The target is the ribosomal silencing factor RsfS from the PVC group of bacteria.

Target sequence: MDVMMTAEEQARRIAQALEDCKGTDVKVYDVRGKSALADFYVVATGAAAPHLKALIAASQRAMKEAGVASYRTSGDPESGWIVVDYIDVIVHVFSPEARAYYALEKLWV

Starting antibody Fv, with its heavy (H:) and light (L:) chains each numbered sequentially: VH: EVQLVESGGGLVQPGGSLRLSCAASGYTFTDYAMNWVRQAPGKGLEWVGMIRVSTGKTRYNQKFKDRFTISVDKSKNTLYLQMNSLRAEDTAVYYCARTLGIIAQLVLDYWGQGTLVTVSS VL: DIQMTQSPSSLSASVGDRVTITCRASKTILYFVAWYQQKPGKAPKLLIYSADTLQSGVPSRFSGSGSGTDFTLTISSLQPEDFATYYCQQTVLVPATFGQGTKVEIK

Computed backbone of the complex, before any changes:
């Protein structure tokens, strides 16, 4: 019996973990058929580099508890943008300045 | 040193099938997505599709989805492209390429030298 | 599918010239563009990704700029080894798509 959550369920679980860790403006995007790499994106804002680290750790704990290990992490907290690749779901956490500057979410509208 | 070596190209008749291989070395194969890209003689580049090696999950250019299948053998560090119902328009050099793993983008940081497929009566 | 349109399709320039190649996407792709160099009989080689980030080992005379729909690859001082065809690629939407190429020839 496969007990793995769907990609959508994984995205919602991550979004909840980011909100519980005080991430702001947490959004889930269904990008099936649009994105080159994933089915869902989860995007959130953290206040500063330590908060970005905490948000990523919260997502990793939530996914570990669900039996999904992260595939790869890139970016760095001091740059204001960290990406975690959970295969079917990609998580982007941004500082407020980086989120406004890169405007990643415009791709999915 | 990252190396990608394609093989299996050759002459095939229309309607035929061919399987291409790409032997990968010099990196942890399962950490990356792998791609097939083709180039018809004198023409530009066309993305065929990709596979996330760790999970086997694929993405295809929809124009190929029903005829071409991408797979991997993790134990041999080898990427495959199975091509069926071949047409003259499929004549091209076929490259395998690795997705850059630092940023979640389909950026192709290493390429093999390609293998030529010719579909001709 | 996102169309990537390069301009010009070919150009001739002298060693030492500043060369500029443009690429236009049919829809905004923000900064998600890569540039490749391909010499005759060889595989493409990555030069730039994320519009302006230089790949390791690529000479600093190559640079990229742009965002949204309009992107530029610049070679600040053309060298003999820069004869090649250059391709842009959008890296974020399915299917991945390339420009038609720009051939750079020396006078």
């Amino acid at each position: 019996m496969d007990v793995m959550m769907t990609a959508e369920e994984q995205a919602r679980r991550i979004a909840q973990a980011l909100e519980d860790c005080k991430g702001t403006d947490v959004k889930v995007y269904d990008v099936r058929g649009k994105s080159a790499l994933a089915d869902f994106y989860v995007v959130a804002t953290g206040a500063a580099a330590p908060h970005l680290k905490a948000l990523i750790a919260a997502s990793q704990r939530a996914m570990k508890e669900a039996g999904v290990a992260s595939y790869r992490t890139s970016g760095d907290p001091e740059s204001g943008w960290i990406v975690v690749d959970y295969i079917d779901v990609i998580v982007h956490v941004f500082s407020p300045e980086a989120r406004a500057y890169y405007a990643l979410e415009k791709l999915w509208v | 040193e990252v190396q990608l070596v394609e093989s299996g190209g050759g002459l095939v008749q229309p309607g035929g099938s061919l399987r291409l291989s790409c032997a990968a070395s010099g990196y942890t194969f399962t950490d990356y997505a792998m791609n097939w890209v083709r180039q018809a003689p004198g023409k530009g580049l066309e993305w065929v599709g990709m596979i996330r090696v760790s999970t086997g999950k694929t993405r295809y250019n929809q124009k190929f989805k029903d005829r071409f299948t991408i797979s991997v053998d993790k134990s041999k560090n080898t990427l495959y492209l199975q091509m069926n119902s071949l047409r003259a328009e499929d004549t091209a050099v076929y490259y395998c390429a690795r997705t850059l793993g630092i940023i979640a983008q389909l950026v192709l940081d290493y390429w093999g030298q390609g293998t030529l497929v010719t579909v001709s009566s | 599918d996102i169309q990537m349109t390069q301009s010009p399709s070919s150009l001739s320039a002298s060693v030492g010239d500043r060369v500029t190649i443009t690429c236009r996407a049919s829809k905004t792709i923000l900064y998600f563009v890569a540039w490749y160099q391909q010499k005759p009989g060889k595989a493409p080689k990555l030069l730039i990704y994320s519009a302006d980030t230089l790949q390791s080992g690529v000479p600093s005379r190559f640079s990229g700029s742009g965002s949204g729909t309009d992107f530029t690859l610049t070679i600040s001082s053309l060298q003999p080894e820069d004869f090649a065809t250059y391709y842009c690629q959008q890296t974020v939407l399915v299917p991945a798509t390339f420009g038609q190429g720009t051939k750079v020839e020396i006078k």

Every structure and effect on binding described here is computed rather than measured.

How does H:Q105E affect the binder's recognition of the target?

Result: Predicted recognition is essentially the same. Whether glutamine or glutamate, this CDR-H3 residue only grazes target L37, so the added charge has no evident partner. The starting design remains the current lead.

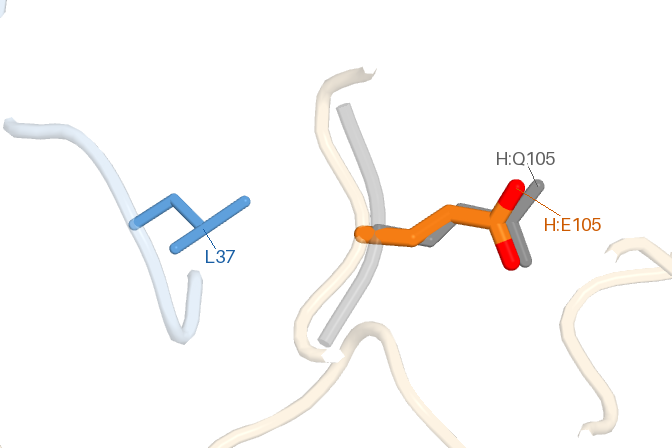
H:Q105E beside target L37, with the old side chain in gray, the new one in orange and the target in blue. Each close-up shows one of several predicted models, with close polar atoms joined by dashes; a bond that most other predictions lack is treated as absent in the text.

Can H:M50I be regarded as beneficial for engaging the target?

Result: Yes, it is predicted to be beneficial, and this mutant becomes the current lead. In CDR-H2, both side chains lie just at the edge of target A36 and L37. Contacts shift nearby, with L:V94 settling against target G33 and K34 while H:L106 leaves A36, but these exchanges do not clearly explain the gain.

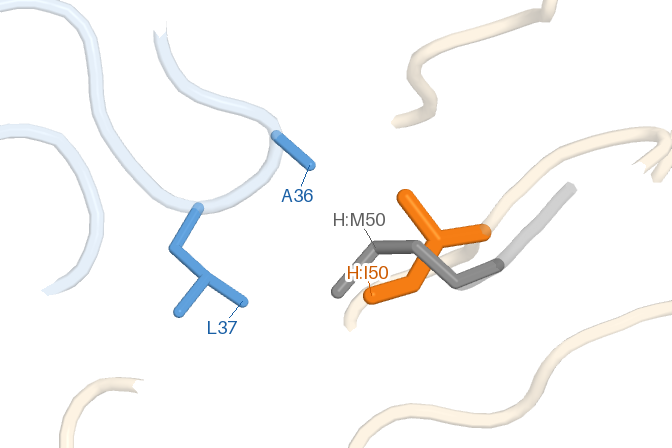
H:M50I beside target A36 and L37.

Does H:K57H leave the target bound more firmly than the current lead does?

Result: No, far less firmly in the model. This CDR-H2 lysine forms salt bridges with target D39 and D88, whereas histidine only rests against I87. Shorter and mostly uncharged, histidine is probably a poor match for the acidic pair.

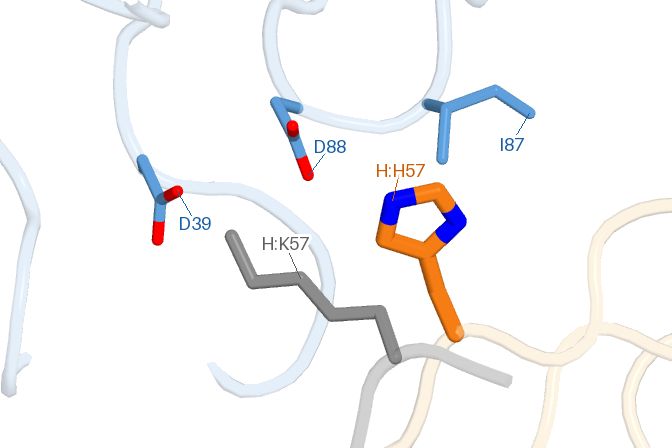
H:K57H with target D39, I87 and D88.

What does H:T55R do to recognition?

Result: Predicted recognition improves, and the current lead now carries H:M50I + H:T55R. Threonine at this CDR-H2 position packs against target I87. Arginine keeps that contact and adds a salt bridge to D88, suggesting that a long, positive side chain suits this acidic surface.

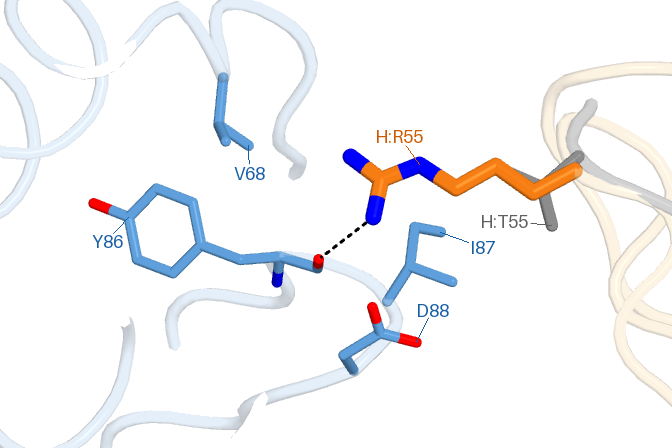
H:T55R with target V68, Y86, I87 and D88.

Is L:L30D beneficial for engagement?

Result: No, it is predicted to be strongly detrimental. The CDR-L1 leucine lies against L104 and L107 on a target helix, while aspartate merely skims these residues, Y102 and A103. The likely cost is trading hydrophobic packing for a charge beside a nonpolar surface.

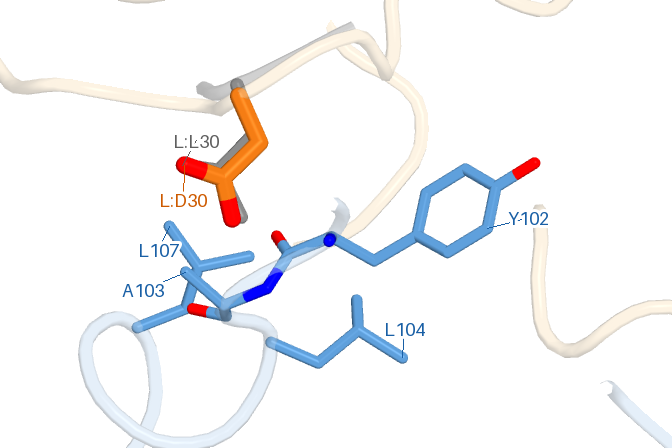
L:L30D with target Y102, A103, L104 and L107.

Is the target held more firmly with H:R55S than by the current lead?

Result: No, the predicted hold is weaker. Serine still meets target I87 but cannot form arginine's salt bridge to D88. As with threonine, a small polar side chain seems to offer less here than a positive one.

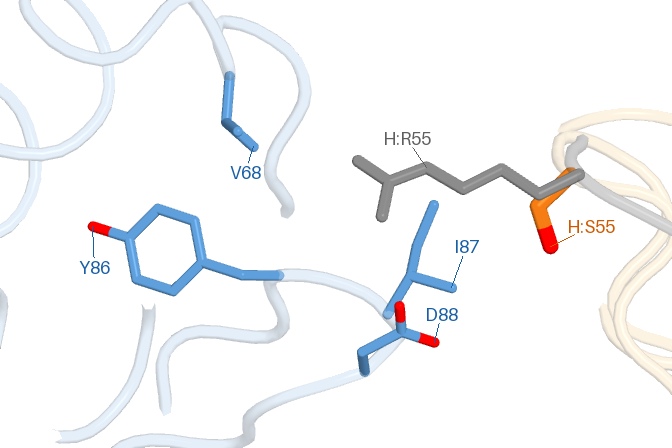
H:R55S with target V68, Y86, I87 and D88.

How does recognition respond to H:I50M?

Result: It looks essentially the same in the model. The restored methionine, like isoleucine, only brushes target A36 and L37, and H:L106 regains its packing against A36. Isoleucine stays in the current lead, although its earlier advantage is not apparent with H:R55 present.

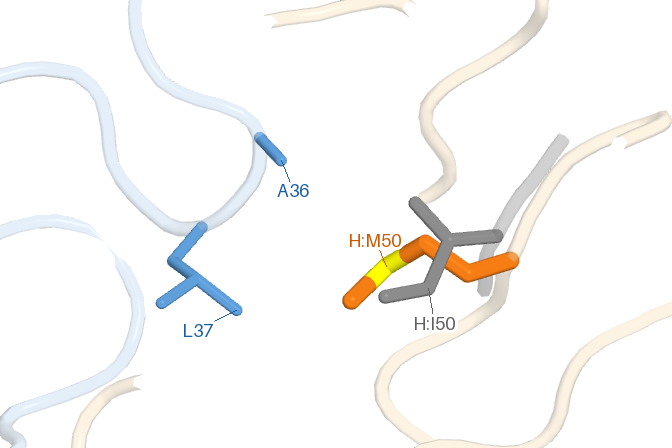
H:I50M beside target A36 and L37.

Does engagement benefit from H:A104I?

Result: No, the substitution is predicted to be inconsequential. In the current lead, this CDR-H3 alanine scarcely reaches target L37, Y41, V83 and H92. Isoleucine packs against target H92 and L104, and neighboring H:I103 gains contact with V83, D85 and I90. However, H:I102 loses its backbone hydrogen bond to target S74, so gains and losses may cancel. Alanine is kept.

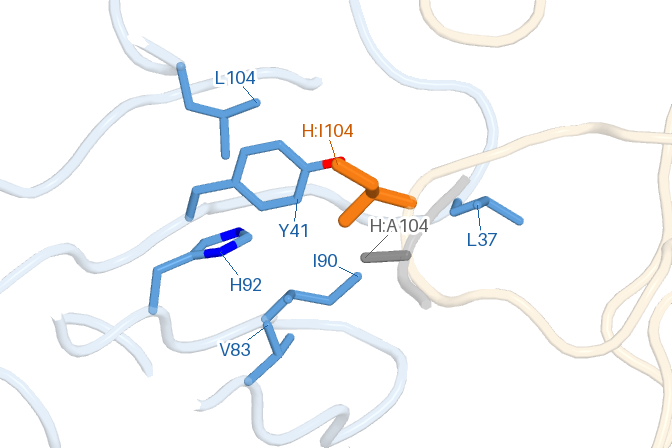
H:A104I with target L37, Y41, V83, I90, H92 and L104.

Does H:R55L give a firmer grip than the current lead has?

Result: No, the computed grip is less firm. Leucine preserves the packing against target I87 but gives up the salt bridge to D88. Hydrophobic contact alone apparently does not replace what arginine supplies.

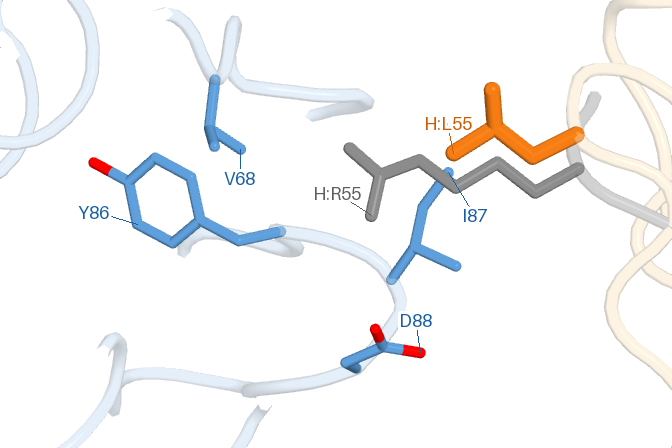
H:R55L with target V68, Y86, I87 and D88.

What is the effect of H:R59V on recognition?

Result: Predicted recognition suffers. This CDR-H2 arginine lies along a target loop, hydrogen bonding to the backbone of S35 and A38, packing against A36 and forming a salt bridge with D39. Valine retains only the A36 contact, so the missing polar interactions probably account for the decline.

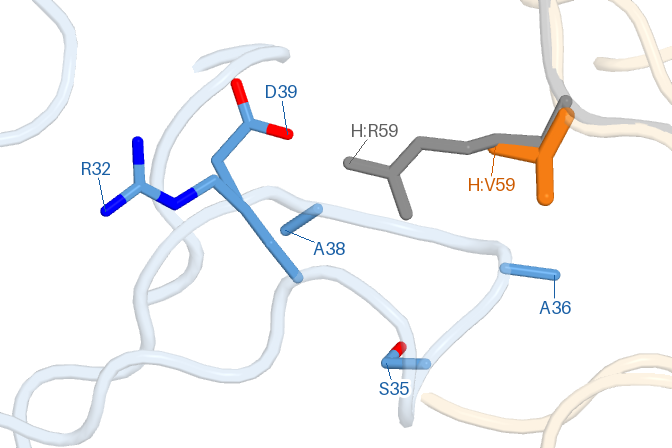
H:R59V with target R32, S35, A36, A38 and D39.

Can H:R55M be counted as beneficial?

Result: No, it is detrimental in the model. Methionine is long and flexible like arginine and still touches target I87, but it forms no salt bridge with D88. This suggests that reach without charge is not enough.

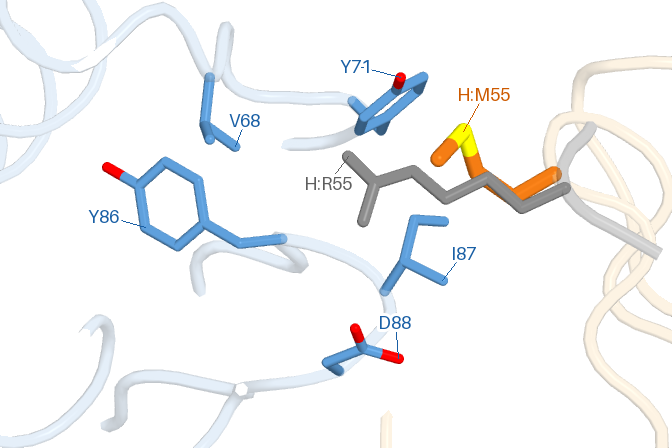
H:R55M with target V68, Y71, Y86, I87 and D88.

Compared with the current lead, does the H:R55D mutant bind more firmly?

Result: No, it is predicted to bind far less firmly. The mutant cannot be placed reliably on the target, so its contacts are unknown. Arginine lies against target I87 and pairs with D88, which makes repulsion between the new aspartate and D88 a plausible cause.

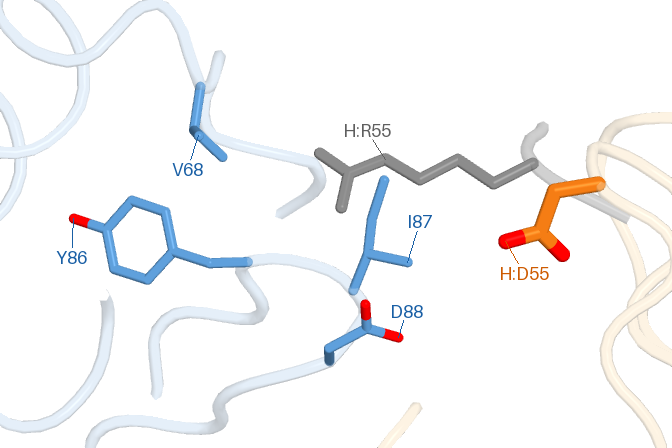
H:R55D with target V68, Y86, I87 and D88.

How does H:K57H affect recognition now that H:R55 is present?

Result: Modelled recognition suffers. Histidine touches target I87 and this time hydrogen bonds to D88, but lysine's salt bridges to D39 and D88 are gone. The penalty is milder than before, perhaps because the hydrogen bond or the nearby arginine partly compensates.

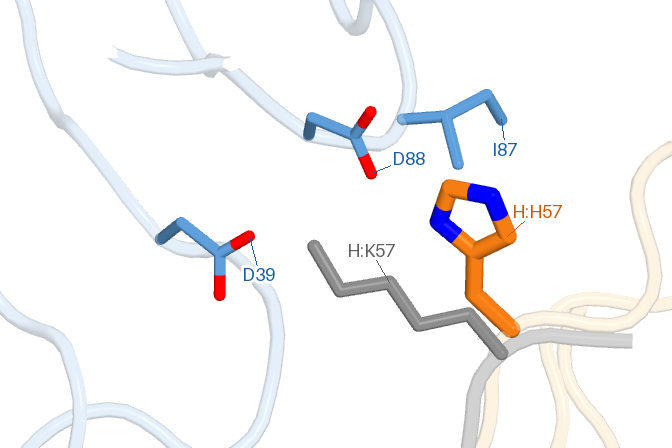
H:K57H with target D39, I87 and D88.

Is H:D31Q helpful for engaging the target?

Result: No, it makes little predicted difference and is not carried forward. In the current lead, this CDR-H1 aspartate forms a salt bridge with target R72. Glutamine instead makes a backbone hydrogen bond to target Y71, as does neighboring H:Y32, and the exchange appears roughly even.

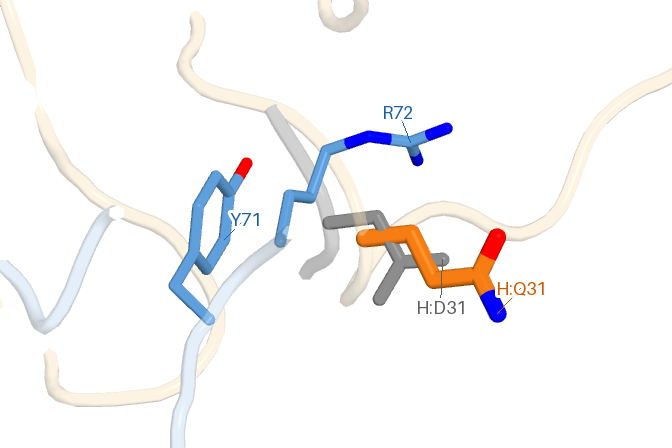
H:D31Q beside target Y71 and R72.

Does H:R59H tighten binding relative to the current lead?

Result: No, predicted binding is looser. Histidine keeps the contact with target A36 but loses the hydrogen bonds to the S35 and A38 backbone and the salt bridge to D39. Although polar, it seems to lack the reach and charge this loop favors.

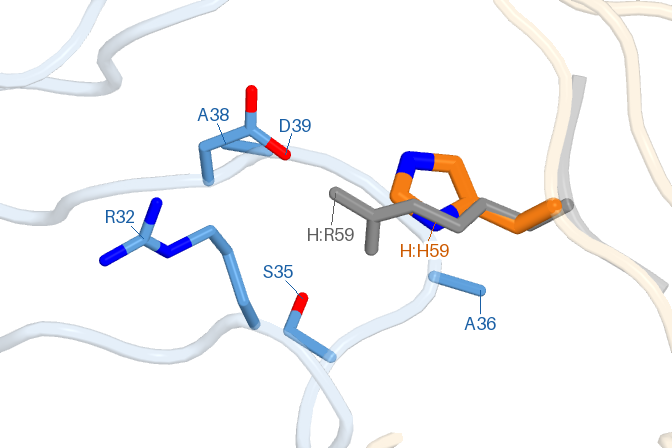
H:R59H with target R32, S35, A36, A38 and D39.

What happens to recognition with H:R55I?

Result: Predicted recognition suffers greatly. Isoleucine maintains contact with target I87 and loses the salt bridge to D88. Serine, leucine and methionine do the same, so the contacts do not explain why this penalty is larger.

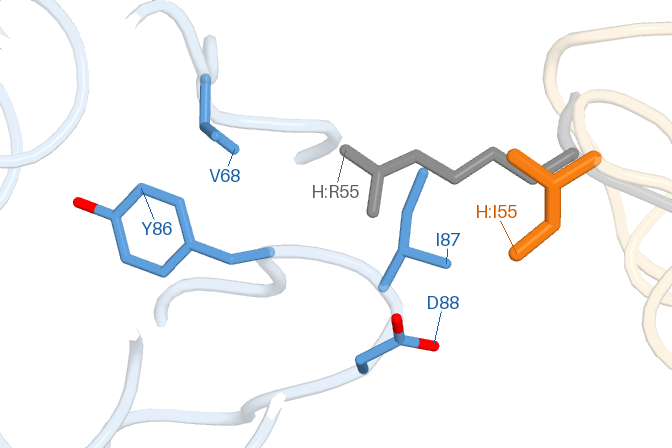
H:R55I with target V68, Y86, I87 and D88.

Can H:K57Y be regarded as beneficial for engagement?

Result: No, it is computed to be highly detrimental. No trustworthy bound arrangement emerges, so the tyrosine's contacts cannot be described. A bulky, neutral ring cannot reproduce lysine's salt bridges to target D39 and D88, which is a likely reason.

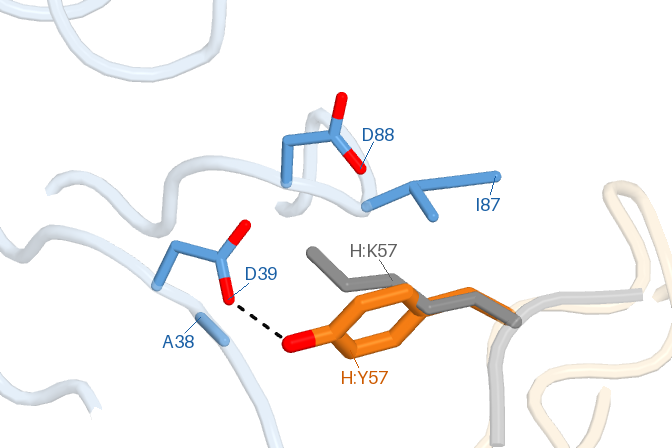
H:K57Y with target A38, D39, I87 and D88.

Does H:A104G leave the target bound more firmly than the current lead does?

Result: Yes, more firmly by prediction, and this mutant becomes the current lead. Like alanine, glycine makes only glancing contact, in its case with target L37, Y41 and I90. Elsewhere, H:I103 gains packing against target R72, H:R59 meets L37 and H:D31 gains a backbone hydrogen bond to Y71, while H:I102 loses its bond to S74. Glycine's flexibility may let CDR-H3 settle in a way that helps these other residues.

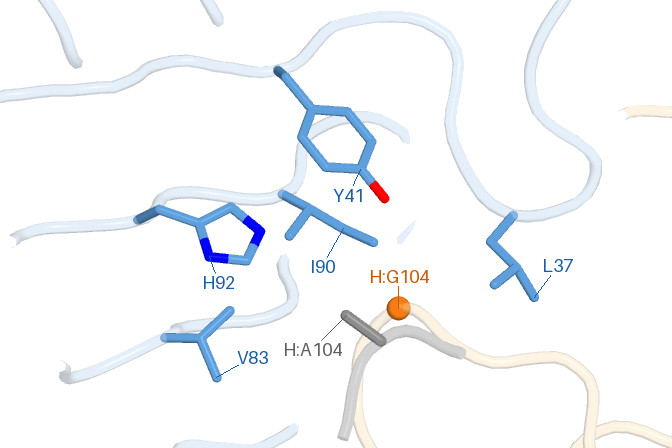
H:A104G with target L37, Y41, V83, I90 and H92.

The best design overall is H:M50I + H:T55R + H:A104G, which is predicted to bind far better than the starting design and has a confidently modelled interface.

Final sequence: VH: EVQLVESGGGLVQPGGSLRLSCAASGYTFTDYAMNWVRQAPGKGLEWVGIIRVSRGKTRYNQKFKDRFTISVDKSKNTLYLQMNSLRAEDTAVYYCARTLGIIGQLVLDYWGQGTLVTVSS VL: DIQMTQSPSSLSASVGDRVTITCRASKTILYFVAWYQQKPGKAPKLLIYSADTLQSGVPSRFSGSGSGTDFTLTISSLQPEDFATYYCQQTVLVPATFGQGTKVEIK

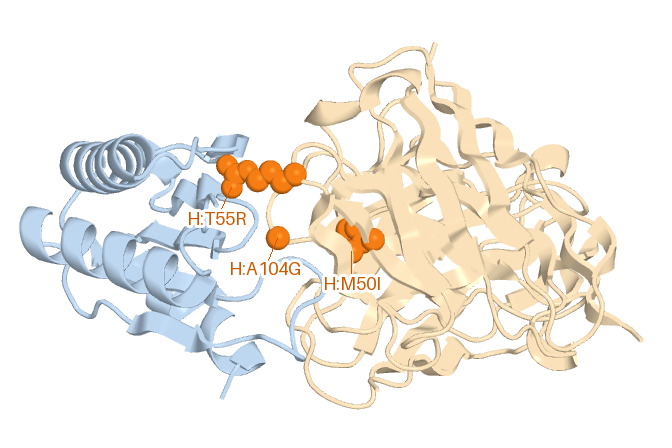
The whole final complex, with the target in pale blue, the binder in pale orange and H:M50I + H:T55R + H:A104G as orange spheres.

Against this target, the predictions favor long, positive side chains in CDR-H2. In the final model, H:R52 pairs with target D85, H:K57 with D39 and D88, and H:R59 with D39 and the adjoining backbone. Arginine is also the best residue tried at H:55, although its salt bridge to D88 is absent from the final model, so general charge complementarity may matter more than that particular pairing.

The models also favor hydrophobic side chains facing the target's helical patch. L:L30 and L:F32 cover target L104 and L107, L:V92 meets L107, and L:L93 meets W108. Elsewhere, L:V94 lies along the target loop from G33 to A36, and H:I103 spreads across the strands around R72, V83 and I90. Of these hydrophobic residues, only L:L30 is tested by substitution. Glycine is preferred at H:104, where extra bulk brings no net gain, while H:31 and H:105 tolerate the polar swaps tried and the preference for isoleucine at H:50 is uncertain.

The predictions argue against neutral replacements at H:55, H:57 and H:59, and especially against aspartate or isoleucine at H:55, histidine or tyrosine at H:57, and aspartate at L:30.